User: The target is an ACT domain-containing protein from unclassified Gemmatimonadota.

Target sequence: MKQARTVTVRLEEELLTLGRACGVLRRHNLPIRDFAVVSNGHPGTWKLSCVIEAEDAALKGLVLQINNVIGVRETTVTPSFLSEVS

Starting nanobody, numbered sequentially along the chain: QVQLQESGGGLVQAGSSLRLACAATGSIGELPMSGWYRQAPGKQRGMVAIIRAGGDPIYADSVKGRFTISRDNAKNTVYLQMNSLKPEDTATYYCHAILLHKSPGGERIRQYWGQGTQVTVSS

Computed backbone of the complex, before any changes:
């Protein structure tokens, strides 16, 4: 099931790190809206945000690969893509 | 707080075997992916082996057939069995883990690295 989710990535304030994170986004080739990179007021980090509409498995794969980039500190996905199927 | 602790490195002769262990402690949450990376002096850190929950392991070409990654979920520990070691395997080996925590507002995903353990293979 596809759902639109906001993906927020906190990463070190280095162009190489940003470029590698964007490379992951490009290779996964999922539809992206509202892409922005801002400094968010915290020294030494940038916040990359976008809205992605994708199947849960595809989004999970993307998020895991983003967190393989050295310098990525945290990724947040809202709303949850790991629903309680309990 | 999450910590990764590597062990099992050392100095060995070529052809020998070593088993590295990486124990994860703290608030683990889910551990969908972990792996081993290595870095020799003057080189970039490179992937050695990755293991995903429910997936087949992935290996660098240079170690296929000699190294085996495995995990013990009860101990939150990831192992790297290194057989037929060569001088070219000399490096600092780092454990890497990606952890996922659920929250009311969504998921948080973070990566963690161990401090590294030295493996030295003499001819």
């Amino acid at each position: 099931m596809k759902q639109a989710r906001t993906v927020t990535v906190r990463l070190e304030e280095e162009l190489l790190t940003l470029g590698r994170a964007c490379g992951v986004l490009r290779r996964h080739n999922l539809p992206i809206r509202d892409f922005a990179v801002v400094s968010n007021g915290h020294p030494g980090t940038w916040k990359l945000s976008c809205v992605i509409e994708a199947e849960d498995a595809a989004l999970k794969g993307l998020v895991l690969q983003i967190n393989n980039v050295i310098g990525v500190r945290e990724t947040t996905v809202t709303p949850s893509f790991l629903s309680e199927v309990s | 707080q999450v910590q990764l602790q590597e062990s099992g490195g050392g100095l060995v002769q070529a052809g020998s075997s070593l088993r590295l262990a990486c124990a994860a402690t703290g608030s683990i949450g889910e551990l969908p992916m972990s792996g081993w990376y290595r870095q020799a002096p003057g080189k970039q850190r490179g992937m050695v082996a990755i293991i995903r929950a429910g997936g087949d392991p992935i290996y660098a070409d240079s170690v296929k057939g000699r190294f085996t990654i495995s995990r013990d979920n009860a101990k939150n520990t990831v192992y790297l069995q290194m057989n037929s070691l060569k001088p070219e395997d000399t490096a600092t080996y780092y454990c890497h883990a990606i952890l996922l925590h659920k929250s009311p507002g969504g998921e948080r995903i973070r990566q963690y690295w161990g401090q590294g353990t030295q493996v030295t293979v003499s001819s």

Model: All structures and effects on binding here come from computer predictions, so they are plausible estimates rather than measurements.

User: What happens with H96L and E107L, both in CDR3?

Model: Predicted affinity decreases sharply. In the starting design, His96 rests against target Asn68, while Glu107 pairs its backbone with target Val77 and hydrogen-bonds to the stretch from Ser80 to Leu82. Leucine side chains cannot form hydrogen bonds, which may matter, but the variant has no reliable binding pose, so neither swap can be singled out.

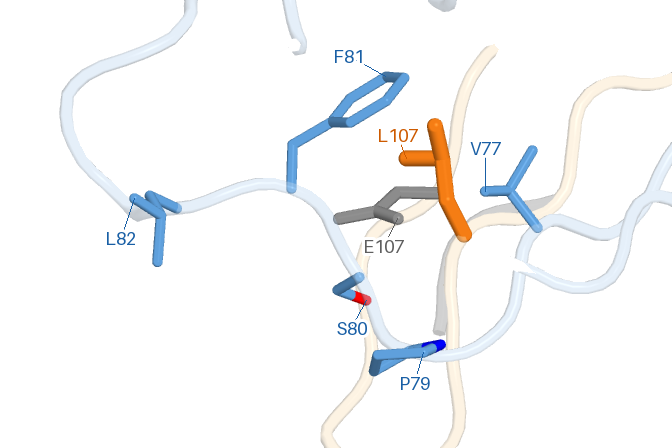
E107L near target Val77, Ser80, Phe81 and Leu82, with the old side chain gray, the new one orange and target residues blue. The close-ups each come from a single predicted structure, whose polar contacts are dashed; only those that persist from model to model count as bonds in the text.

User: How about H96N with I109L?

Model: The pair is predicted to be damaging. Asn96 has no lasting contact where histidine met target Asn68. In CDR3, Leu109 keeps the backbone hydrogen bond to target Thr75 and still touches Val63, but loses isoleucine's packing against Asn67 and Thr75. New contacts elsewhere, including binder Tyr37 against target Ile70, apparently do not compensate.

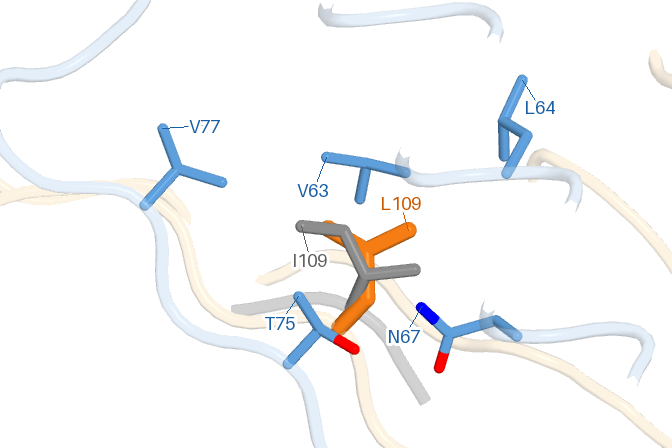
I109L beside target Val63, Asn67 and Thr75.

User: And I98R together with I109K?

Model: Predicted affinity falls steeply, and no dependable pose emerges. Both CDR3 isoleucines lie against the target's helix, Ile98 on Leu64 and Asn67, and Ile109 on Val63 and Asn67. Putting long, charged side chains into this close packing is probably costly, though either swap could be the main cause.

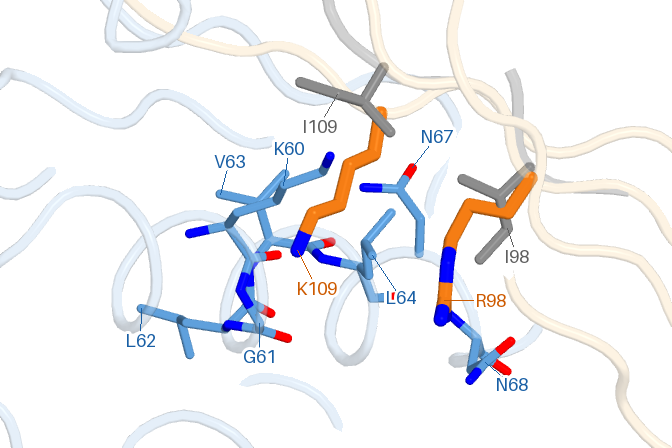
I98R and I109K near target Val63, Leu64 and Asn67, with the variant overlaid on the earlier design's pose.

User: What do G106K and E107K do?

Model: They are predicted to be highly damaging. Gly106 in CDR3 only grazes the target, but glycine allows backbone turns that other residues resist. Lysine there may strain the loop, while Lys107 reverses the charge of a residue that hydrogen-bonds to target Ser80. The model cannot place this variant with confidence, so both explanations are tentative.

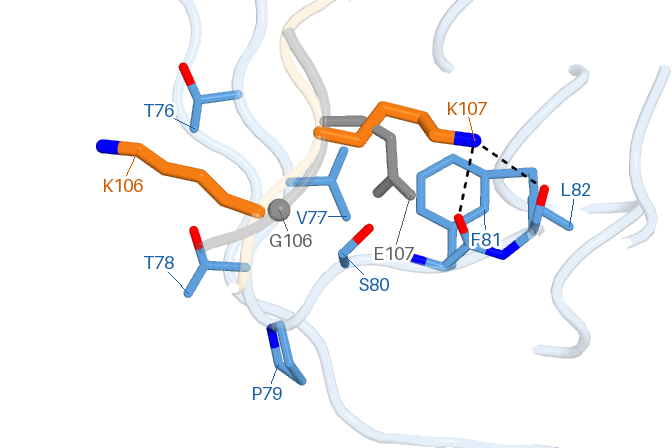
G106K and E107K along target Val77 to Leu82.

User: What about G105P and I109V?

Model: Predicted affinity increases, and this variant becomes the working design. In CDR3, Gly105 made a backbone hydrogen bond to target Thr78, whereas Pro105 packs against Thr78 and pairs its backbone with Ser80. The smaller Val109 retains packing on target Val63 and Asn67 and the backbone bond to Thr75. Binder Glu30 also gains a salt bridge to target Lys60. Proline may steady the loop, but the two swaps share the credit.

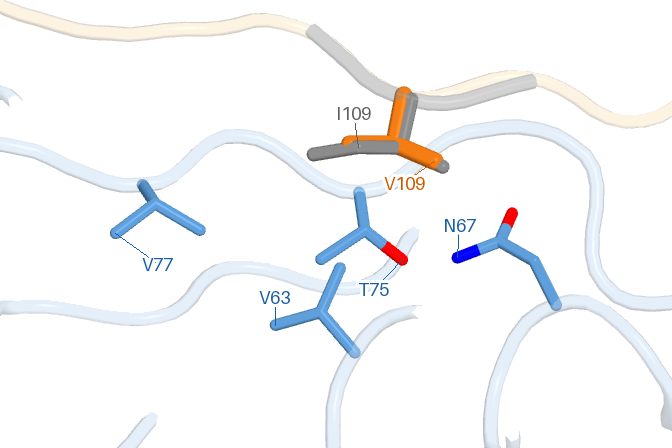
I109V next to target Val63, Asn67 and Thr75.

User: On that background, what does E107R do alone?

Model: It is predicted to be damaging. Arginine keeps the backbone pairing with target Val77 and still touches Phe81, but glutamate's hydrogen bonds to Ser80 and the Phe81 backbone disappear. Binder Pro105 also comes off target Thr78. Arginine seems to give up these interactions without supplying a useful replacement.

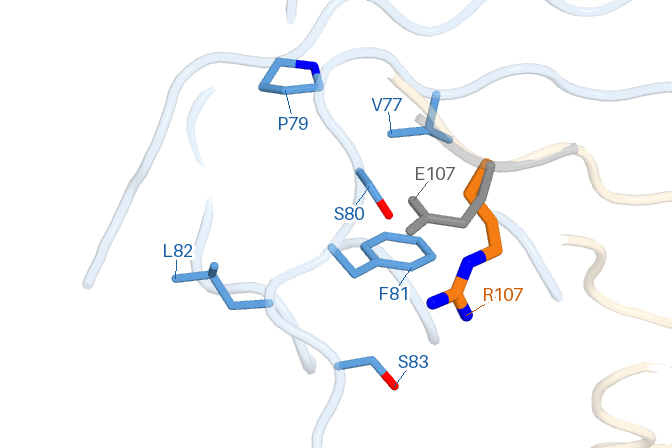
E107R with target Val77, Ser80, Phe81 and Leu82.

User: How does P32I with R108D fare?

Model: There is a large decrease in predicted affinity, with no trustworthy pose. Pro32 in CDR1 normally sits on target Leu64, and Arg108 in CDR3 forms a salt bridge with target Glu74. Aspartate would put like charges side by side, a plausible penalty, although losing the proline may also reshape CDR1.

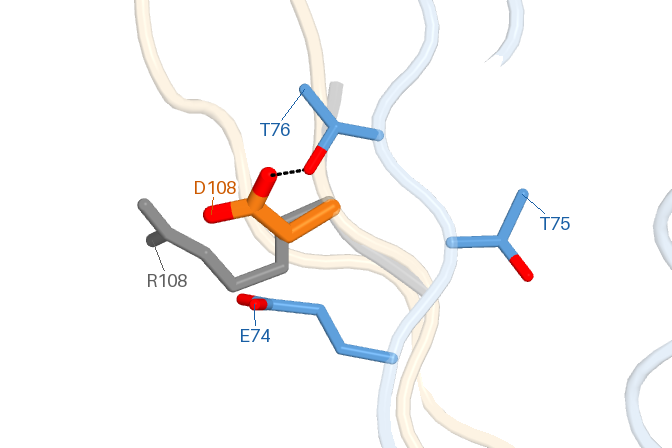
R108D by target Glu74, Thr75 and Thr76.

User: What if the only swap is E107Y?

Model: Tyrosine is predicted to be advantageous and joins the working design. It preserves the backbone pairing with target Val77 and now packs against that valine too, giving up glutamate's contacts from Ser80 to Leu82. Binder Pro105 shifts from target Thr78 and Ser80 onto Pro79. Those polar contacts are evidently replaceable, and an aromatic ring against a nonpolar side chain appears to be the better trade.

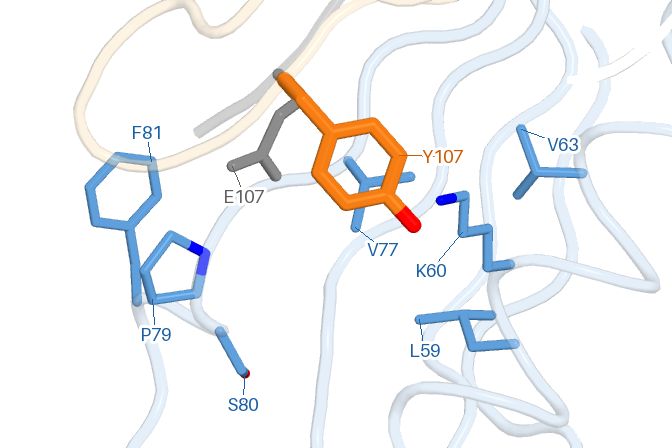
E107Y among target Leu59, Lys60, Val63 and Val77.

User: Next, Y107K and R108K?

Model: Predicted affinity decreases substantially. Lys107 holds the backbone bond to target Val77 but lacks the ring's packing. Lys108 keeps the salt bridge to target Glu74 while losing contact with Thr76, and binder Ile98 leaves target Asn68. Backbone pairing and charge both survive, which suggests that side-chain packing matters considerably here.

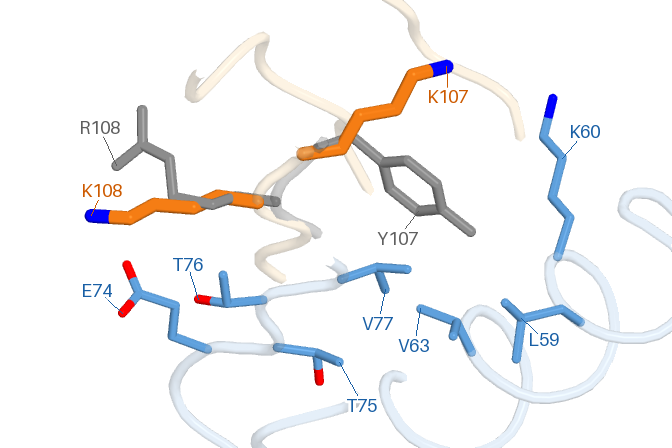
Y107K and R108K alongside target Glu74, Thr76 and Val77.

User: What is the effect of P32W plus P105E?

Model: This combination is predicted to be damaging. Trp32 spreads over target Lys60, Val63 and Leu64, where proline touched only Leu64. However, Glu105 lies against target Thr78 instead of Pro79, and the salt bridge from binder Glu30 to target Lys60 is lost. Removing the prolines may loosen both loops enough to outweigh the broader contact.

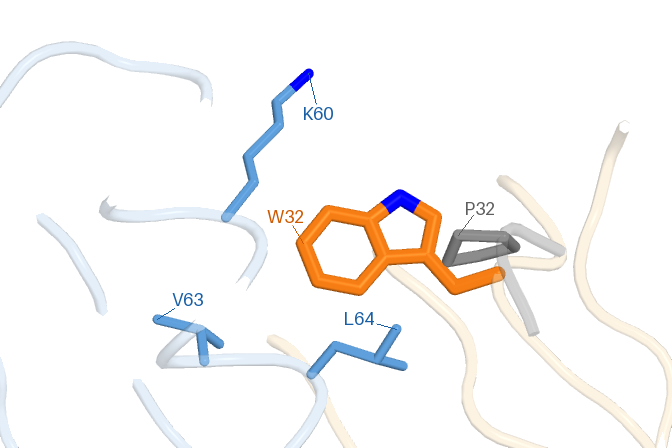
P32W facing target Lys60, Val63 and Leu64.

User: And V109I with R110N?

Model: Predicted affinity goes down. Ile109 makes the same contacts as valine. Its CDR3 neighbor Asn110 hydrogen-bonds to target Glu74 and the Arg73 backbone, but cannot reproduce arginine's salt bridge with Glu74. The lost charge pair is the more visible explanation, though the extra bulk at 109 could contribute.

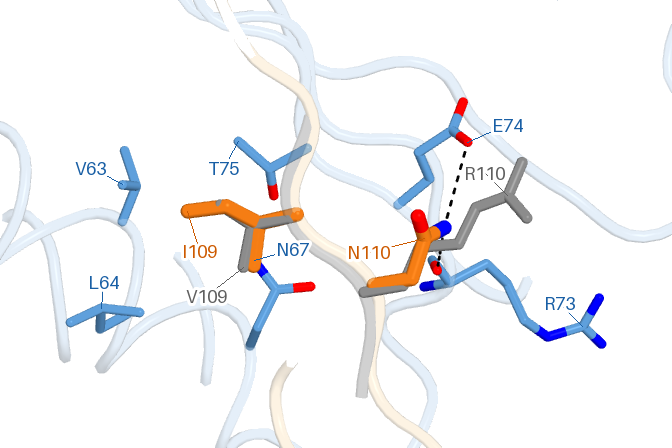
V109I and R110N near target Val63, Asn67, Arg73 and Glu74.

User: What comes of I98L and G106P?

Model: They are predicted to be severely damaging, leaving the binder without a credible pose. Ile98 fits against target Leu64, Asn67 and Asn68, and leucine branches at a different point. Gly106 scarcely meets the target, yet proline would tightly restrict the backbone right after Pro105. Either a poorer fit or a distorted loop could be responsible.

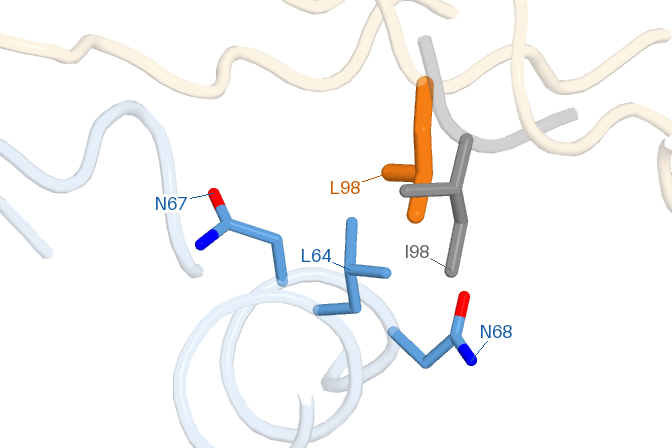
I98L opposite target Leu64, Asn67 and Asn68.

User: What about R108T by itself?

Model: It is predicted to be tolerated, with essentially no change, and the working design keeps Arg108. Threonine loses the salt bridge to target Glu74 but still packs against it and adds a hydrogen bond to Thr76. Positive charge is therefore not essential at this position, perhaps because threonine suits a strand and finds its own polar partner.

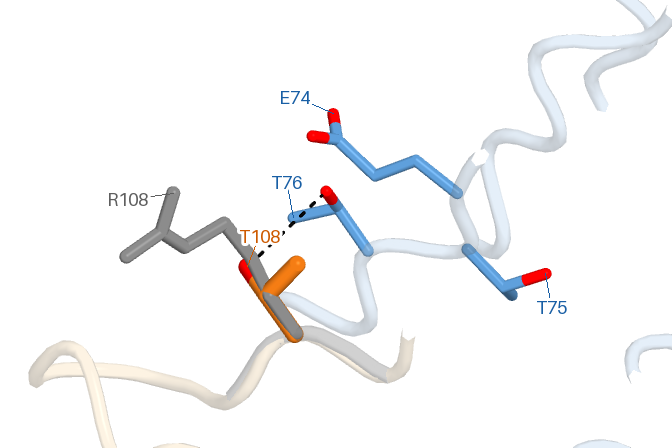
R108T across from target Glu74 and Thr76.

User: How do P105I and R110V turn out?

Model: A decrease in affinity is predicted. Ile105 touches target Thr78 rather than Pro79, and Val110 packs on target Glu74 without pairing with its charge. Binder Arg108 loses its own salt bridge to Glu74 as well, and Ile98 slips off target Leu64. Leaving Glu74 without a positive partner may be part of the cost.

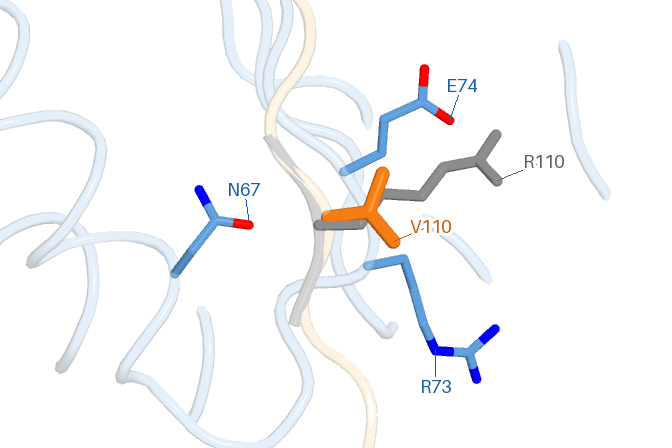
R110V close to target Asn67, Arg73 and Glu74.

User: What happens with L100E and Q111P?

Model: Predicted affinity increases, so both CDR3 swaps enter the working design. Leu100 merely leaned on target Lys60, whereas Glu100 forms a salt bridge with it, replacing the one from binder Glu30. Pro111 trades glutamine's hydrogen bonds to the backbone of target Asn67, Val69 and Val72 for packing on Asn67 and Arg73. Framework residues Arg45 and Trp113 also settle onto target Ile70. Charge matching and a stiffer loop may both help, but their shares cannot be separated.

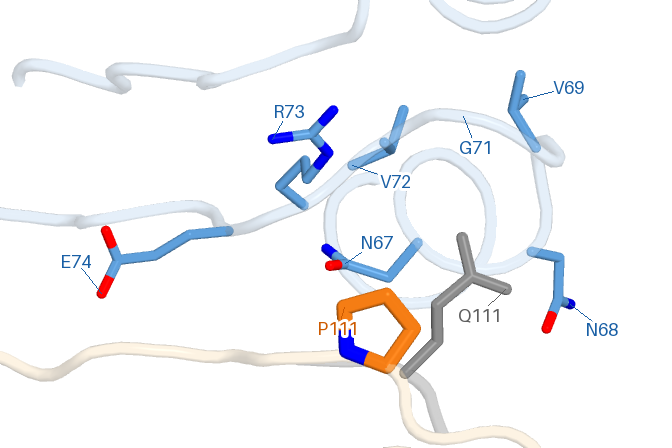
Q111P beside target Asn67, Val69, Val72 and Arg73.

User: And I98S combined with R110K?

Model: The predicted damage is large. The small, polar Ser98 hardly reaches target Leu64 and Asn67, where isoleucine packed. Lys110 retains a positive charge but loses the contact and salt bridge with target Glu74, only brushing Asn67 and Arg73. The binder thus appears to loosen its hold on helix and strand at once.

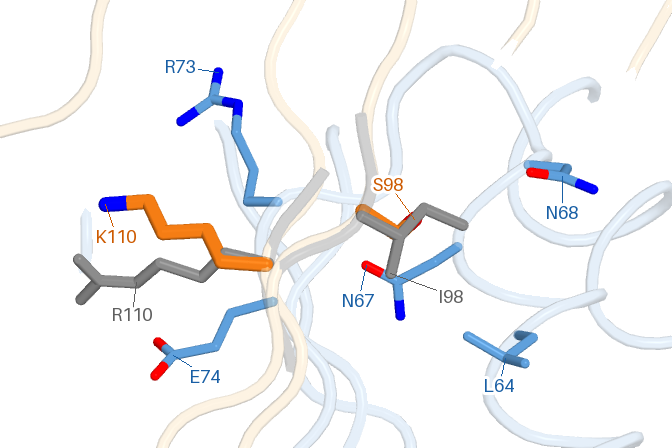
I98S and R110K with target Leu64, Asn67, Arg73 and Glu74.

User: What do V109L and P111V give?

Model: They lower predicted affinity. Leu109 keeps the backbone pairing with target Thr75 and packs on Val63 and Leu64, while its packing on Asn67 gives way to a backbone hydrogen bond. Val111 preserves proline's contacts and adds backbone pairing with target Arg73. These contacts do not explain the decline, and Val109 and Pro111 stay.

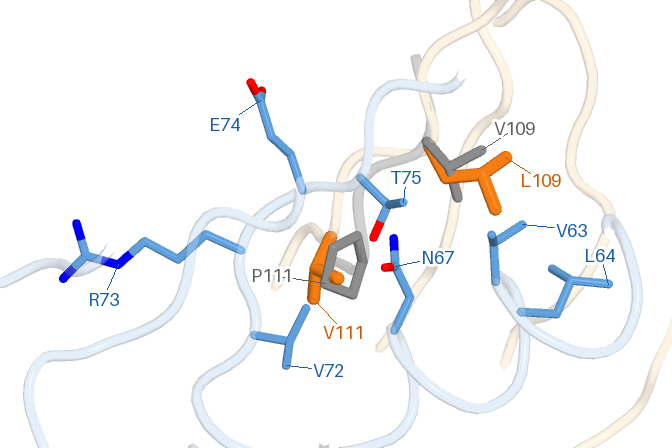
V109L and P111V near target Val63, Leu64, Asn67, Arg73 and Thr75.

User: How about P32G with Y107H?

Model: Predicted affinity decreases greatly. Gly32 makes no stable contact where proline met target Leu64. His107 keeps the backbone bond to target Val77, but its ring lies against Ser80 and Phe81 instead. Binder Pro105 leaves target Pro79 for Thr78, and both it and Gly106 hydrogen-bond to Ser80. The lost nonpolar packing probably outweighs those gains.

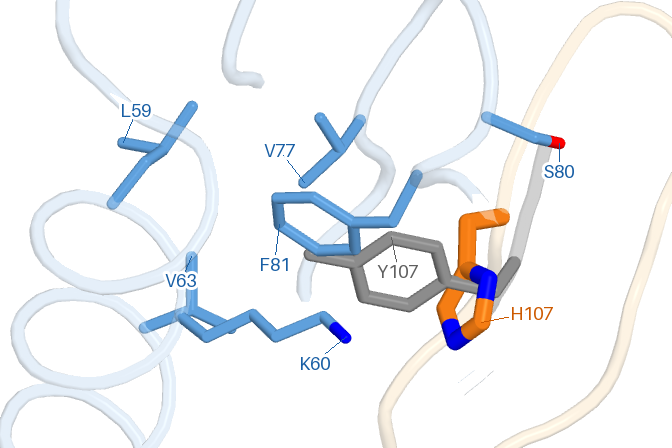
Y107H with target Val77, Ser80 and Phe81.

User: Which design comes out best overall?

Model: The working design carrying L100E, G105P, E107Y, I109V and Q111P. Its predicted affinity is far higher than the starting nanobody's, and its interface is modelled with confidence.

Final sequence: QVQLQESGGGLVQAGSSLRLACAATGSIGELPMSGWYRQAPGKQRGMVAIIRAGGDPIYADSVKGRFTISRDNAKNTVYLQMNSLKPEDTATYYCHAILEHKSPPGYRVRPYWGQGTQVTVSS

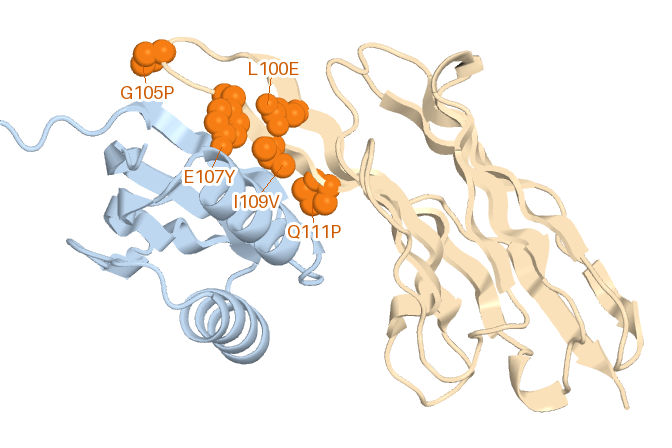
The final complex, with the target pale blue, the binder pale orange and side chains that differ from the start shown as orange spheres.

User: What does this target want from a binder?

Model: The predictions favor a CDR3 that pairs its backbone with the target's strand, through binder positions 107 and 109 to target Val77 and Thr75, while covering the neighboring helix. At 107 they favor tyrosine packed against target Val77, the only gain traced to a single swap. On the helix, they favor compact nonpolar side chains: binder Val109 on target Val63 and Asn67, Ile98 on Leu64 and Asn67, and Pro32 and Met33 on Leu64. Binder His96 covers target Asn68, and Arg45 and Trp113 cover target Ile70.

Around that core, the predictions favor binder Glu100 opposite target Lys60 and Arg110 opposite target Glu74, with either arginine or threonine at 108. They also favor prolines at 105 and 111 and keeping Gly106, possibly for loop shape.

They argue against positive charge at 107, acid at 108, charged or small polar residues at 98, lysine or leucine at 109, and replacing Pro32 or Arg110. Most of these warnings come from paired swaps, so they are less certain for any one position.